# Design review: a nanobody against a BamD-like domain protein

The target was a bacterial outer membrane lipoprotein BamD-like domain-containing protein.

Target sequence: MFQNHIMISALVAFAVITDSVTSQNRIEAAESELVAAKQGYLDAIKNKSDLEAAAFKYAEVVMTSPVLAPMEKYPLALALYRQTLAINPDHKQAKDQSQLIIDIYAGLGKEPTDFDLSKIK

Starting nanobody, numbered sequentially along the chain: QVQLVESGGGLVRTGGSLRLSCAASGSTVDILAAKWYRQAPGLQREWIATIRHDGRVSYASSVEGRFTGSRENEETVYLYLNNLEPEDTAVYYCEVLNWDDLKQYWGQGTQVTVSS

Computed backbone of the complex, before any changes:
């Protein structure tokens, strides 16, 4: 009885500590991925190189990020997908993803929130 | 300030050809993508072509095979209109996405009229 409580408490504490470390690692990786995609986007602008691909990549990383709330990710991602489409109107994935975001807002009875891409620094 | 000017429109018979030009009058434009649109009286503006920075061109199905977009240089694009039909009668507009500020600019348009 007493030994089982000590073993159960140690296993729970170990699981909580392991889960906390794993969660912190996922957050750091997600933040690092966002920083890298943002930098790739800014570099494409600076170097006048393949902005279509960089905008799309950044939008994809934003949409899949576990560290951004929907209110943060949808306006930014939609603006980046629309910029991708302004450069290449045949971009199927950007078209599909922008429509997905529009449909999410429609389901909430809202219009999409604008995001000013010139504010990305 | 960037100012876009379309030119090369006019009156032509069915089956005729025209070349439209779109150029900035400002010295700072660097075309990332240029789009051609047209608007016939009483209709919505219709996208017809996009000319990308790398020279690749996308076309609307309504004009594919008859119209050719091309890039002259960083500041100038063309639209070649071939086998024109009366249904192609419209004001043709150019829209440019400028590399320098990532803003879009429009021209005033050029009239194309195709007679029977």
């Amino acid at each position: 009885m007493f030994q089982n409580h000590i073993m159960i408490s140690a296993l729970v504490a170990f699981a909580v500590i392991t889960d906390s470390v794993t969660s912190q690692n996922r957050i750091e990786a997600a933040e690092s991925e966002l920083v890298a995609a943002k930098q790739g986007y800014l570099d494409a602008i600076k170097n006048k190189s393949d902005l279509e691909a960089a905008a799309f990549k950044y939008a994809e990383v934003v949409m899949t990020s576990p560290v951004l709330a929907p209110m943060e990710k949808y306006p930014l991602a939609l603006a980046l997908y629309r910029q991708t489409l302004a450069i290449n109107p045949d971009h199927k994935q950007a078209k599909d993803q922008s429509q997905l975001i529009i449909d999410i807002y429609a389901g909430l009875g809202k219009e999409p929130t604008d995001f000013d891409l010139s504010k990305i620094k | 300030q960037v100012q876009l000017v379309e030119s090369g429109g006019g009156l032509v018979r069915t089956g005729g050809s025209l070349r439209l030009s779109c150029a900035a009058s400002g010295s700072t434009v660097d075309i990332l993508a240029a789009k051609w649109y047209r608007q016939a009286p009483g209709l919505q503006r219709e996208w017809i072509a996009t000319i990308r920075h790398d020279g690749r061109v996308s076309y609307a199905s309504s004009v594919e095979g008859r119209f050719t977009g091309s890039r002259e240089n960083e500041e100038t694009v063309y639209l070649y209109l071939n086998n024109l039909e009366p249904e192609d009668t419209a004001v043709y507009y150019c829209e440019v996405l400028n590399w320098d500020d990532l803003k879009q600019y429009w021209g005033q348009g050029t009239q194309v009229t195709v007679s029977s």

All structures and changes in binding described here were computed predictions, and none was checked by experiment.

## 1. K35P+R52Y

In the starting nanobody, Lys35 in CDR1 rested against target Ala86, while Arg52 in CDR2 formed a salt bridge with target Glu52 and touched target Asn88. With K35P+R52Y, the candidate was expected to be a much weaker binder.

No reliable complex was predicted. Proline may have distorted the strand, and tyrosine could not preserve the charge pair, but their effects were not separated.

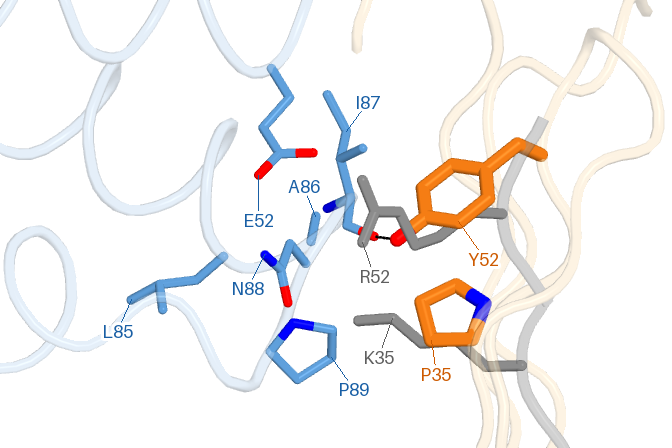
K35P+R52Y near target Glu52, Leu85, Ala86, Ile87, Asn88 and Pro89, with old side chains gray, new ones orange and target residues blue. Dashes in these pictures mark polar contacts in a single prediction; only those that persist from model to model count as bonds in the text.

## 2. R52Y+D100Y

R52Y+D100Y replaced two salt-bridging residues: Arg52, paired with target Glu52, and Asp100 in CDR3, paired with target Lys48. A far weaker binder was expected, and the starting design remained the parent sequence.

The binding geometry was uncertain, plausibly because neutral aromatic rings could not complement those target charges.

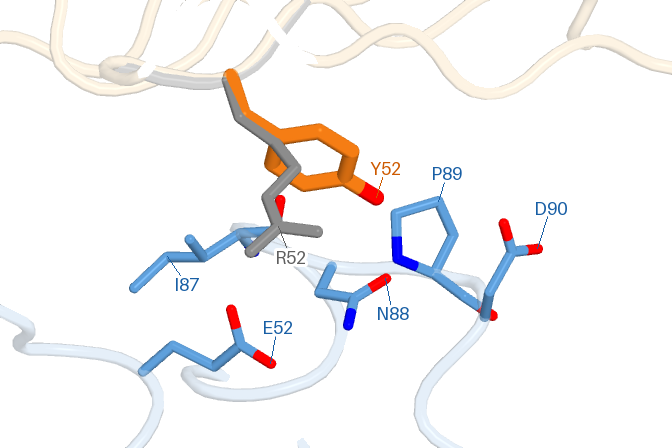
R52Y laid onto the earlier design's pose, with target Glu52, Ile87, Asn88, Pro89 and Asp90.

## 3. L32R+R52K

L32R+R52K changed Leu32 in CDR1, which lay against target Ile87, and offered target Glu52 a lysine in place of arginine. This candidate was expected to be a much weaker binder and was dropped.

It could not be placed confidently. A charge beside hydrophobic target Ile87 may have been costly, or lysine may have lacked arginine's reach.

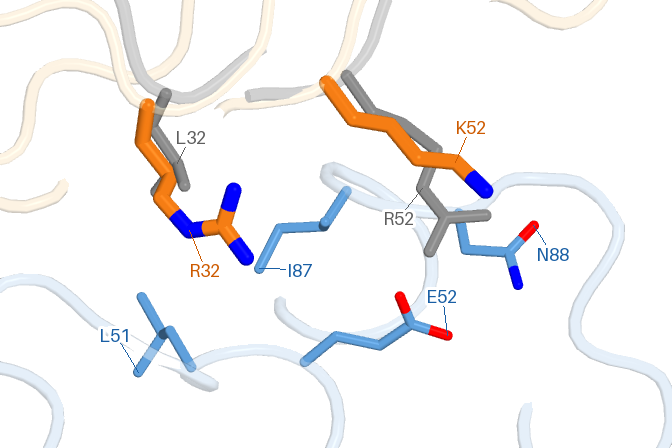
L32R+R52K with target Leu51, Glu52, Ile87 and Asn88.

## 4. T28D+R56S

T28D+R56S altered Thr28 in CDR1 and Arg56 in CDR2, neither in steady contact with the target. The candidate was expected to be a stronger binder and became the parent sequence.

The new residues also stayed off the interface. Elsewhere, binder Lys35 gained a hydrogen bond to the backbone of target Ala86 and contact with target Pro89, while framework Trp47 reached target Asp90. Binder Thr50, Arg52 and Ser58 lost their respective contacts with target Pro89, Asn88 and Asp90. The benefit was presumably indirect and could not be assigned to either mutation.

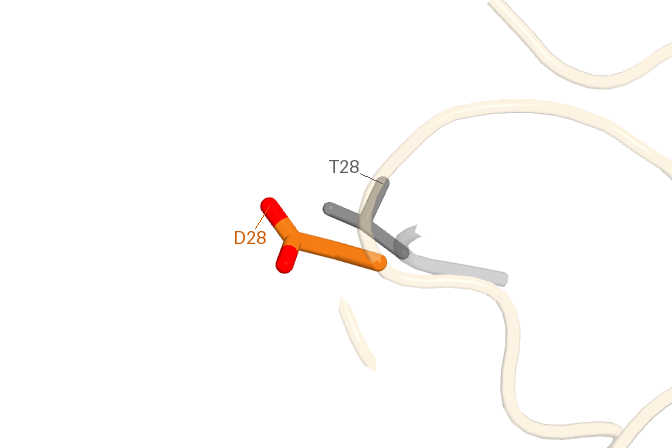
T28D, with no target residue near enough to draw.

## 5. D30N+L102V

Asp30 in CDR1 formed a salt bridge with target Lys48, and Leu102 in CDR3 sat against target Ile45. D30N+L102V was expected to make a far weaker binder than the new parent sequence and was not kept.

No dependable pose emerged. Although conservative, the mutations removed a charge and shortened a hydrophobic side chain, and either could have mattered.

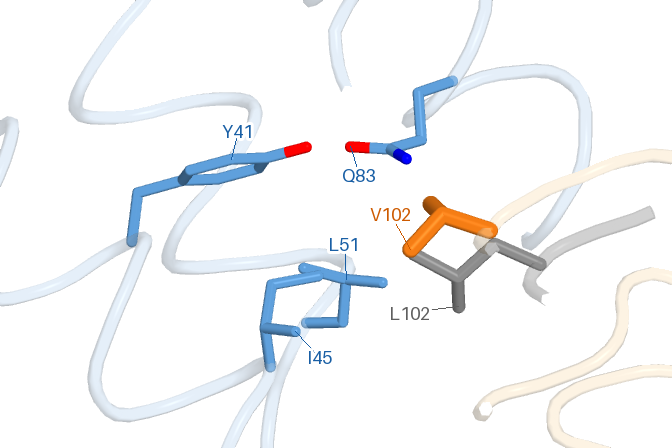
L102V with target Tyr41, Ile45, Leu51 and Gln83.

## 6. W99Y+Q104M

W99Y+Q104M changed CDR3, where Trp99 covered target Ile45, Lys48 and Leu51, and Gln104 grazed target Ala86. The result was expected to be a much weaker binder, so the parent sequence stood.

The new contacts could not be established. Tyrosine's smaller ring may have covered this largely nonpolar patch poorly, though methionine could also have contributed.

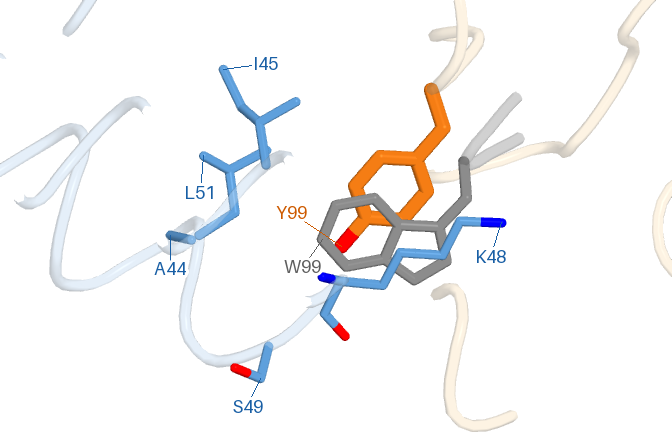
W99Y with target Ala44, Ile45, Lys48, Ser49 and Leu51.

## 7. D30W+L97Y

D30W+L97Y put aromatic residues in place of Asp30, the partner of target Lys48, and CDR3's Leu97, which touched target Ile87. Expected to be a far weaker binder, the candidate was set aside.

It had no convincing bound arrangement. Loss of the salt bridge or crowding by the rings was a possible cause.

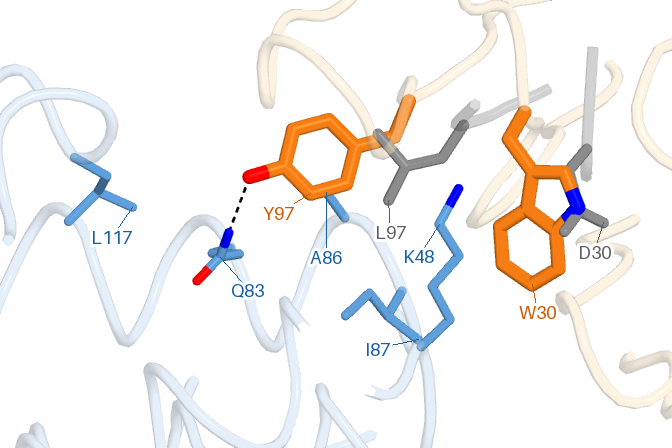
D30W+L97Y with target Lys48, Gln83, Ala86, Ile87 and Leu117.

## 8. Y59F

Y59F removed the hydroxyl from Tyr59, a CDR2 residue without a consistent target contact. The candidate was expected to be a comparable binder, and the parent sequence was retained.

Phe59 likewise found no partner, suggesting that the hydroxyl mattered little to recognition.

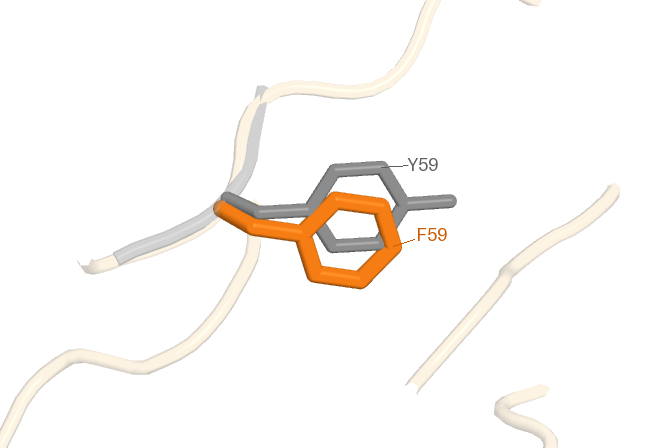
Y59F, with no target residue within drawing range.

## 9. N98D+Q104Y

In CDR3, Asn98 made no lasting target contact and Gln104 only brushed target Ala86. N98D+Q104Y was expected to yield a much weaker binder and was discarded.

The predicted complex was unreliable, and the old contacts did not explain why. Added charge or bulk might have reshaped the loop.

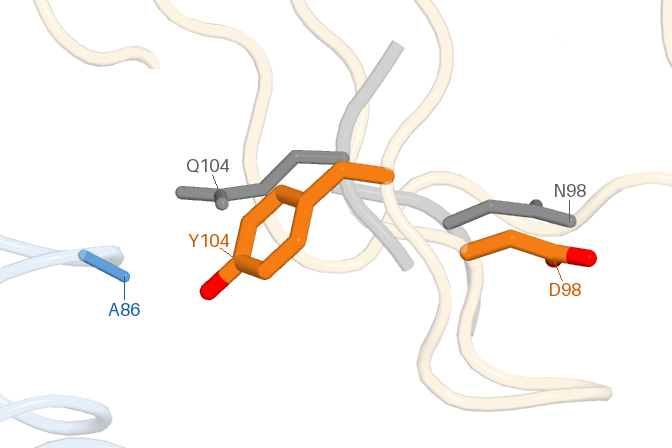
N98D+Q104Y with target Ala86.

## 10. R52Y+H53A

R52Y+H53A replaced CDR2 neighbors: Arg52, bridged to target Glu52, and His53, which leaned on target Lys48. The expectation was a far weaker binder, and neither mutation was carried forward.

No trustworthy pose was found, perhaps because CDR2 had given up both a charge pair and a packing ring.

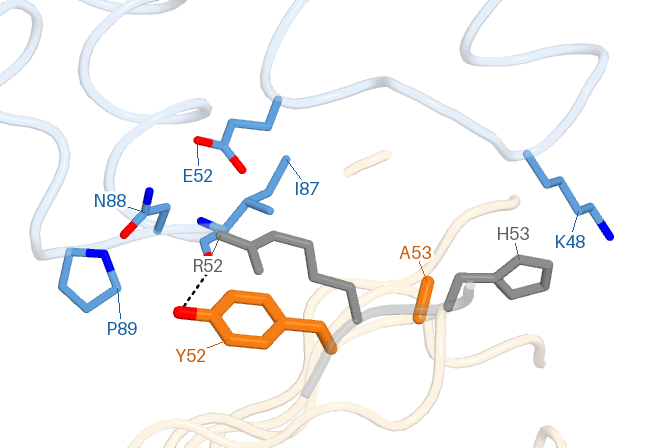
R52Y+H53A with target Lys48, Glu52, Ile87, Asn88 and Pro89.

## 11. R52L

R52L changed only the arginine paired with target Glu52. That alone was expected to produce a much weaker binder, leaving the parent sequence in place.

Its placement was uncertain. Together with the tyrosine and lysine candidates, this suggested a need for arginine's combination of charge, length and hydrogen bonding, although only leucine was tested in isolation.

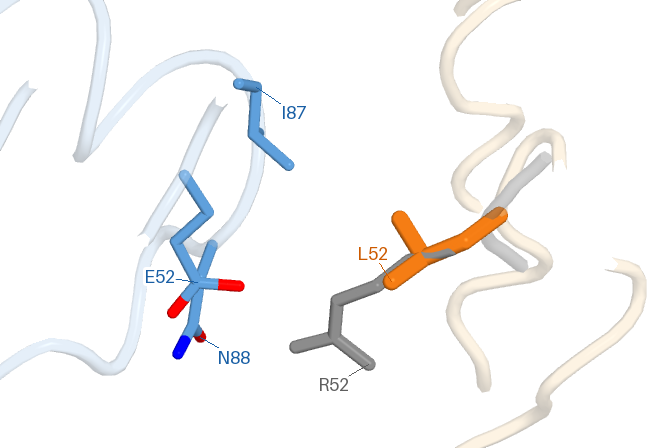
R52L with target Glu52, Ile87 and Asn88.

## 12. N98L

N98L substituted a hydrophobic side chain for Asn98, which had no stable partner on the target. This candidate was expected to be a stronger binder and took over as the parent sequence.

Leu98 made no steady contact either, but binder His53 now packed against target Ser49 and hydrogen-bonded to its backbone. Leucine may have settled CDR3 in a way that improved the fit of the other loops.

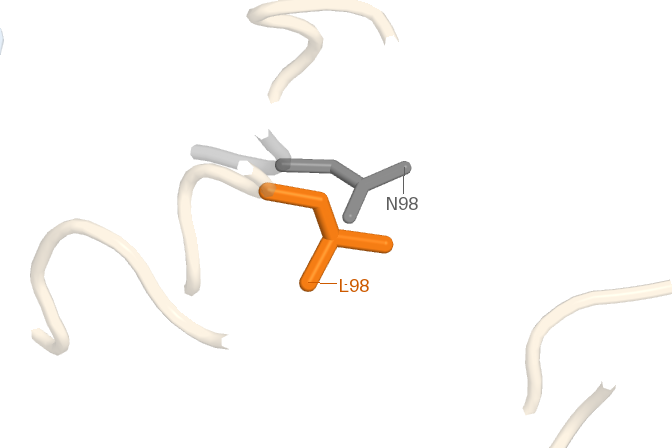
N98L, with no target residue close enough to show.

## 13. T50I

Thr50 in CDR2 hydrogen-bonded to the backbone of target Ile87. With T50I, a far weaker binder was expected, and threonine was kept.

The complex could not be modelled with confidence. Isoleucine shares threonine's branching but is larger and has no hydroxyl, so it probably left a target backbone group unsatisfied.

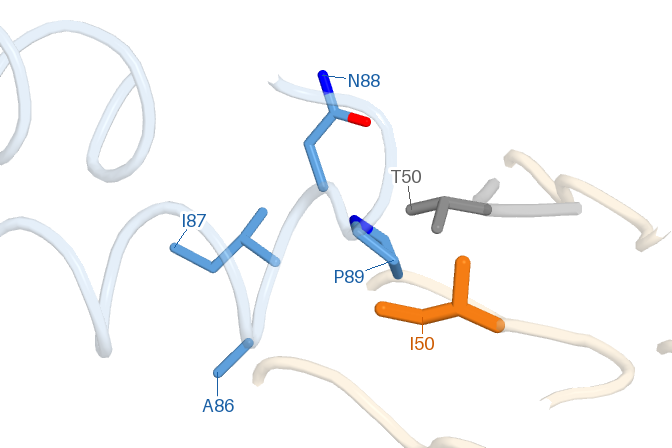
T50I with target Ala86, Ile87, Asn88 and Pro89.

## 14. Q104E

Q104E introduced a negative charge where Gln104 skimmed target Ala86. The candidate was expected to be a weaker binder and was not adopted.

Glu104 kept that marginal contact, while binder His53 lost its hydrogen bond to the backbone of target Ser49. The charge may have shifted the fit indirectly, since the local contact offered no explanation.

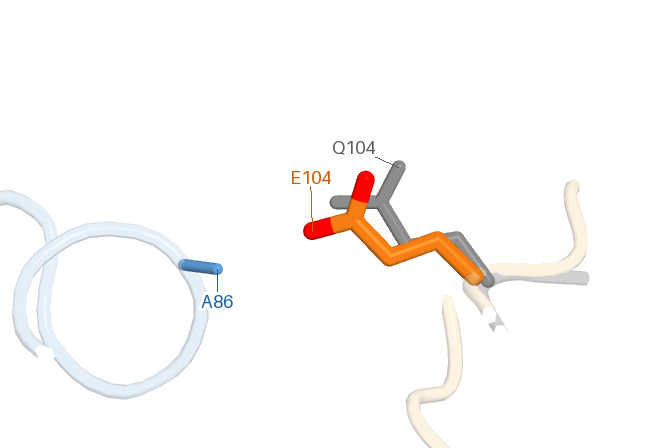
Q104E with target Ala86.

## 15. L97G

L97G removed the side chain of Leu97, which rested on target Ile87. A much weaker binder was expected, so the parent sequence stayed unchanged.

Gly97 had no persistent target contact. Beyond the lost packing, glycine may have loosened the base of CDR3 and its support for binder Trp99 and Leu102.

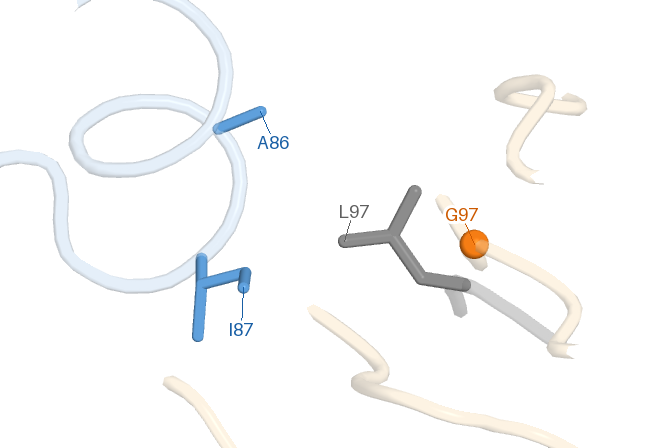
L97G with target Ala86 and Ile87.

## 16. V57T+Q104S

V57T+Q104S changed Val57 in CDR2, which had no regular target contact, and Gln104, at the edge of target Ala86. The pair was expected to give a stronger binder and was kept.

Neither new residue engaged the target steadily. Binder Asp30 gained packing against target Lys48, while binder Leu97 lost contact with target Ile87, hinting that this leucine mattered more as loop support. The contacts did not clearly explain the gain, and neither mutation was tested alone.

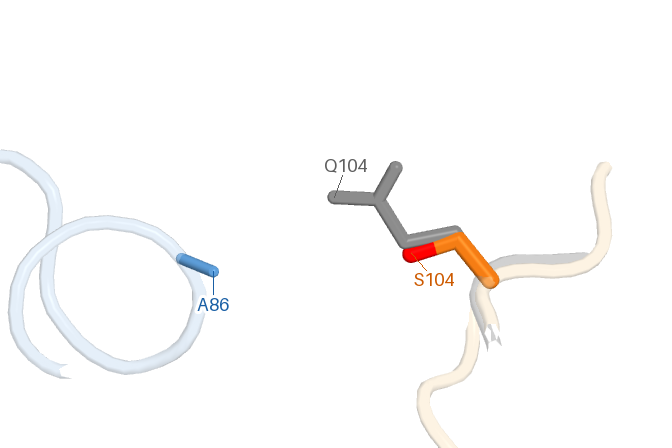
Q104S with target Ala86.

## The final design and what the target favored

The best design carried T28D+R56S+V57T+N98L+Q104S. It had a confidently predicted interface and was expected to be a much stronger binder than the starting nanobody.

Final sequence: QVQLVESGGGLVRTGGSLRLSCAASGSDVDILAAKWYRQAPGLQREWIATIRHDGSTSYASSVEGRFTGSRENEETVYLYLNNLEPEDTAVYYCEVLLWDDLKSYWGQGTQVTVSS

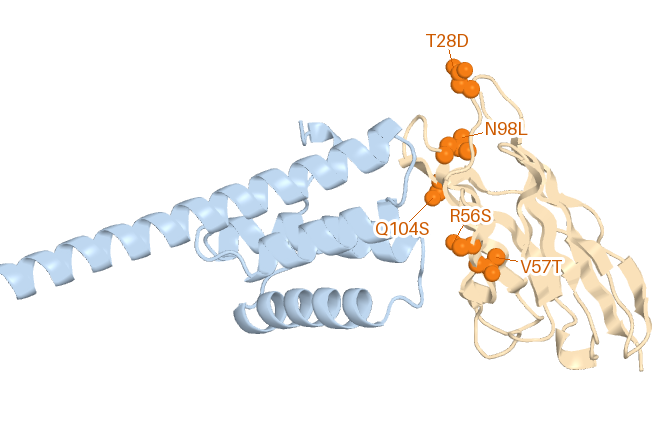
The whole final complex, with the target pale blue, the binder pale orange and side chains that differ from the start as orange spheres.

The predictions favored complementary charges beside hydrophobic packing. Binder Asp30 paired with target Lys48, and binder Arg52 with target Glu52. The binder's large Trp99 ring covered target Lys48, Ser49 and Leu51, while its aliphatic Leu32 and Leu102 met target Ile87 and Ile45, respectively. Framework Trp47 lay against target Pro89 and Asp90. Polar binder residues hydrogen-bonded to the target backbone: Lys35 at Ala86, Thr50 at Ile87, and His53 at Lys48 and Ser49.

Single mutations gave the clearest support for keeping binder Arg52, Thr50 and Leu97, choosing leucine at 98 and avoiding glutamate at 104. Evidence against neutralizing Asp30, charging position 32 or shrinking Trp99 and Leu102 came only from paired mutations. Overall, the predictions favored preserving the main contact residues and varying nearby positions that made little or no contact with the target.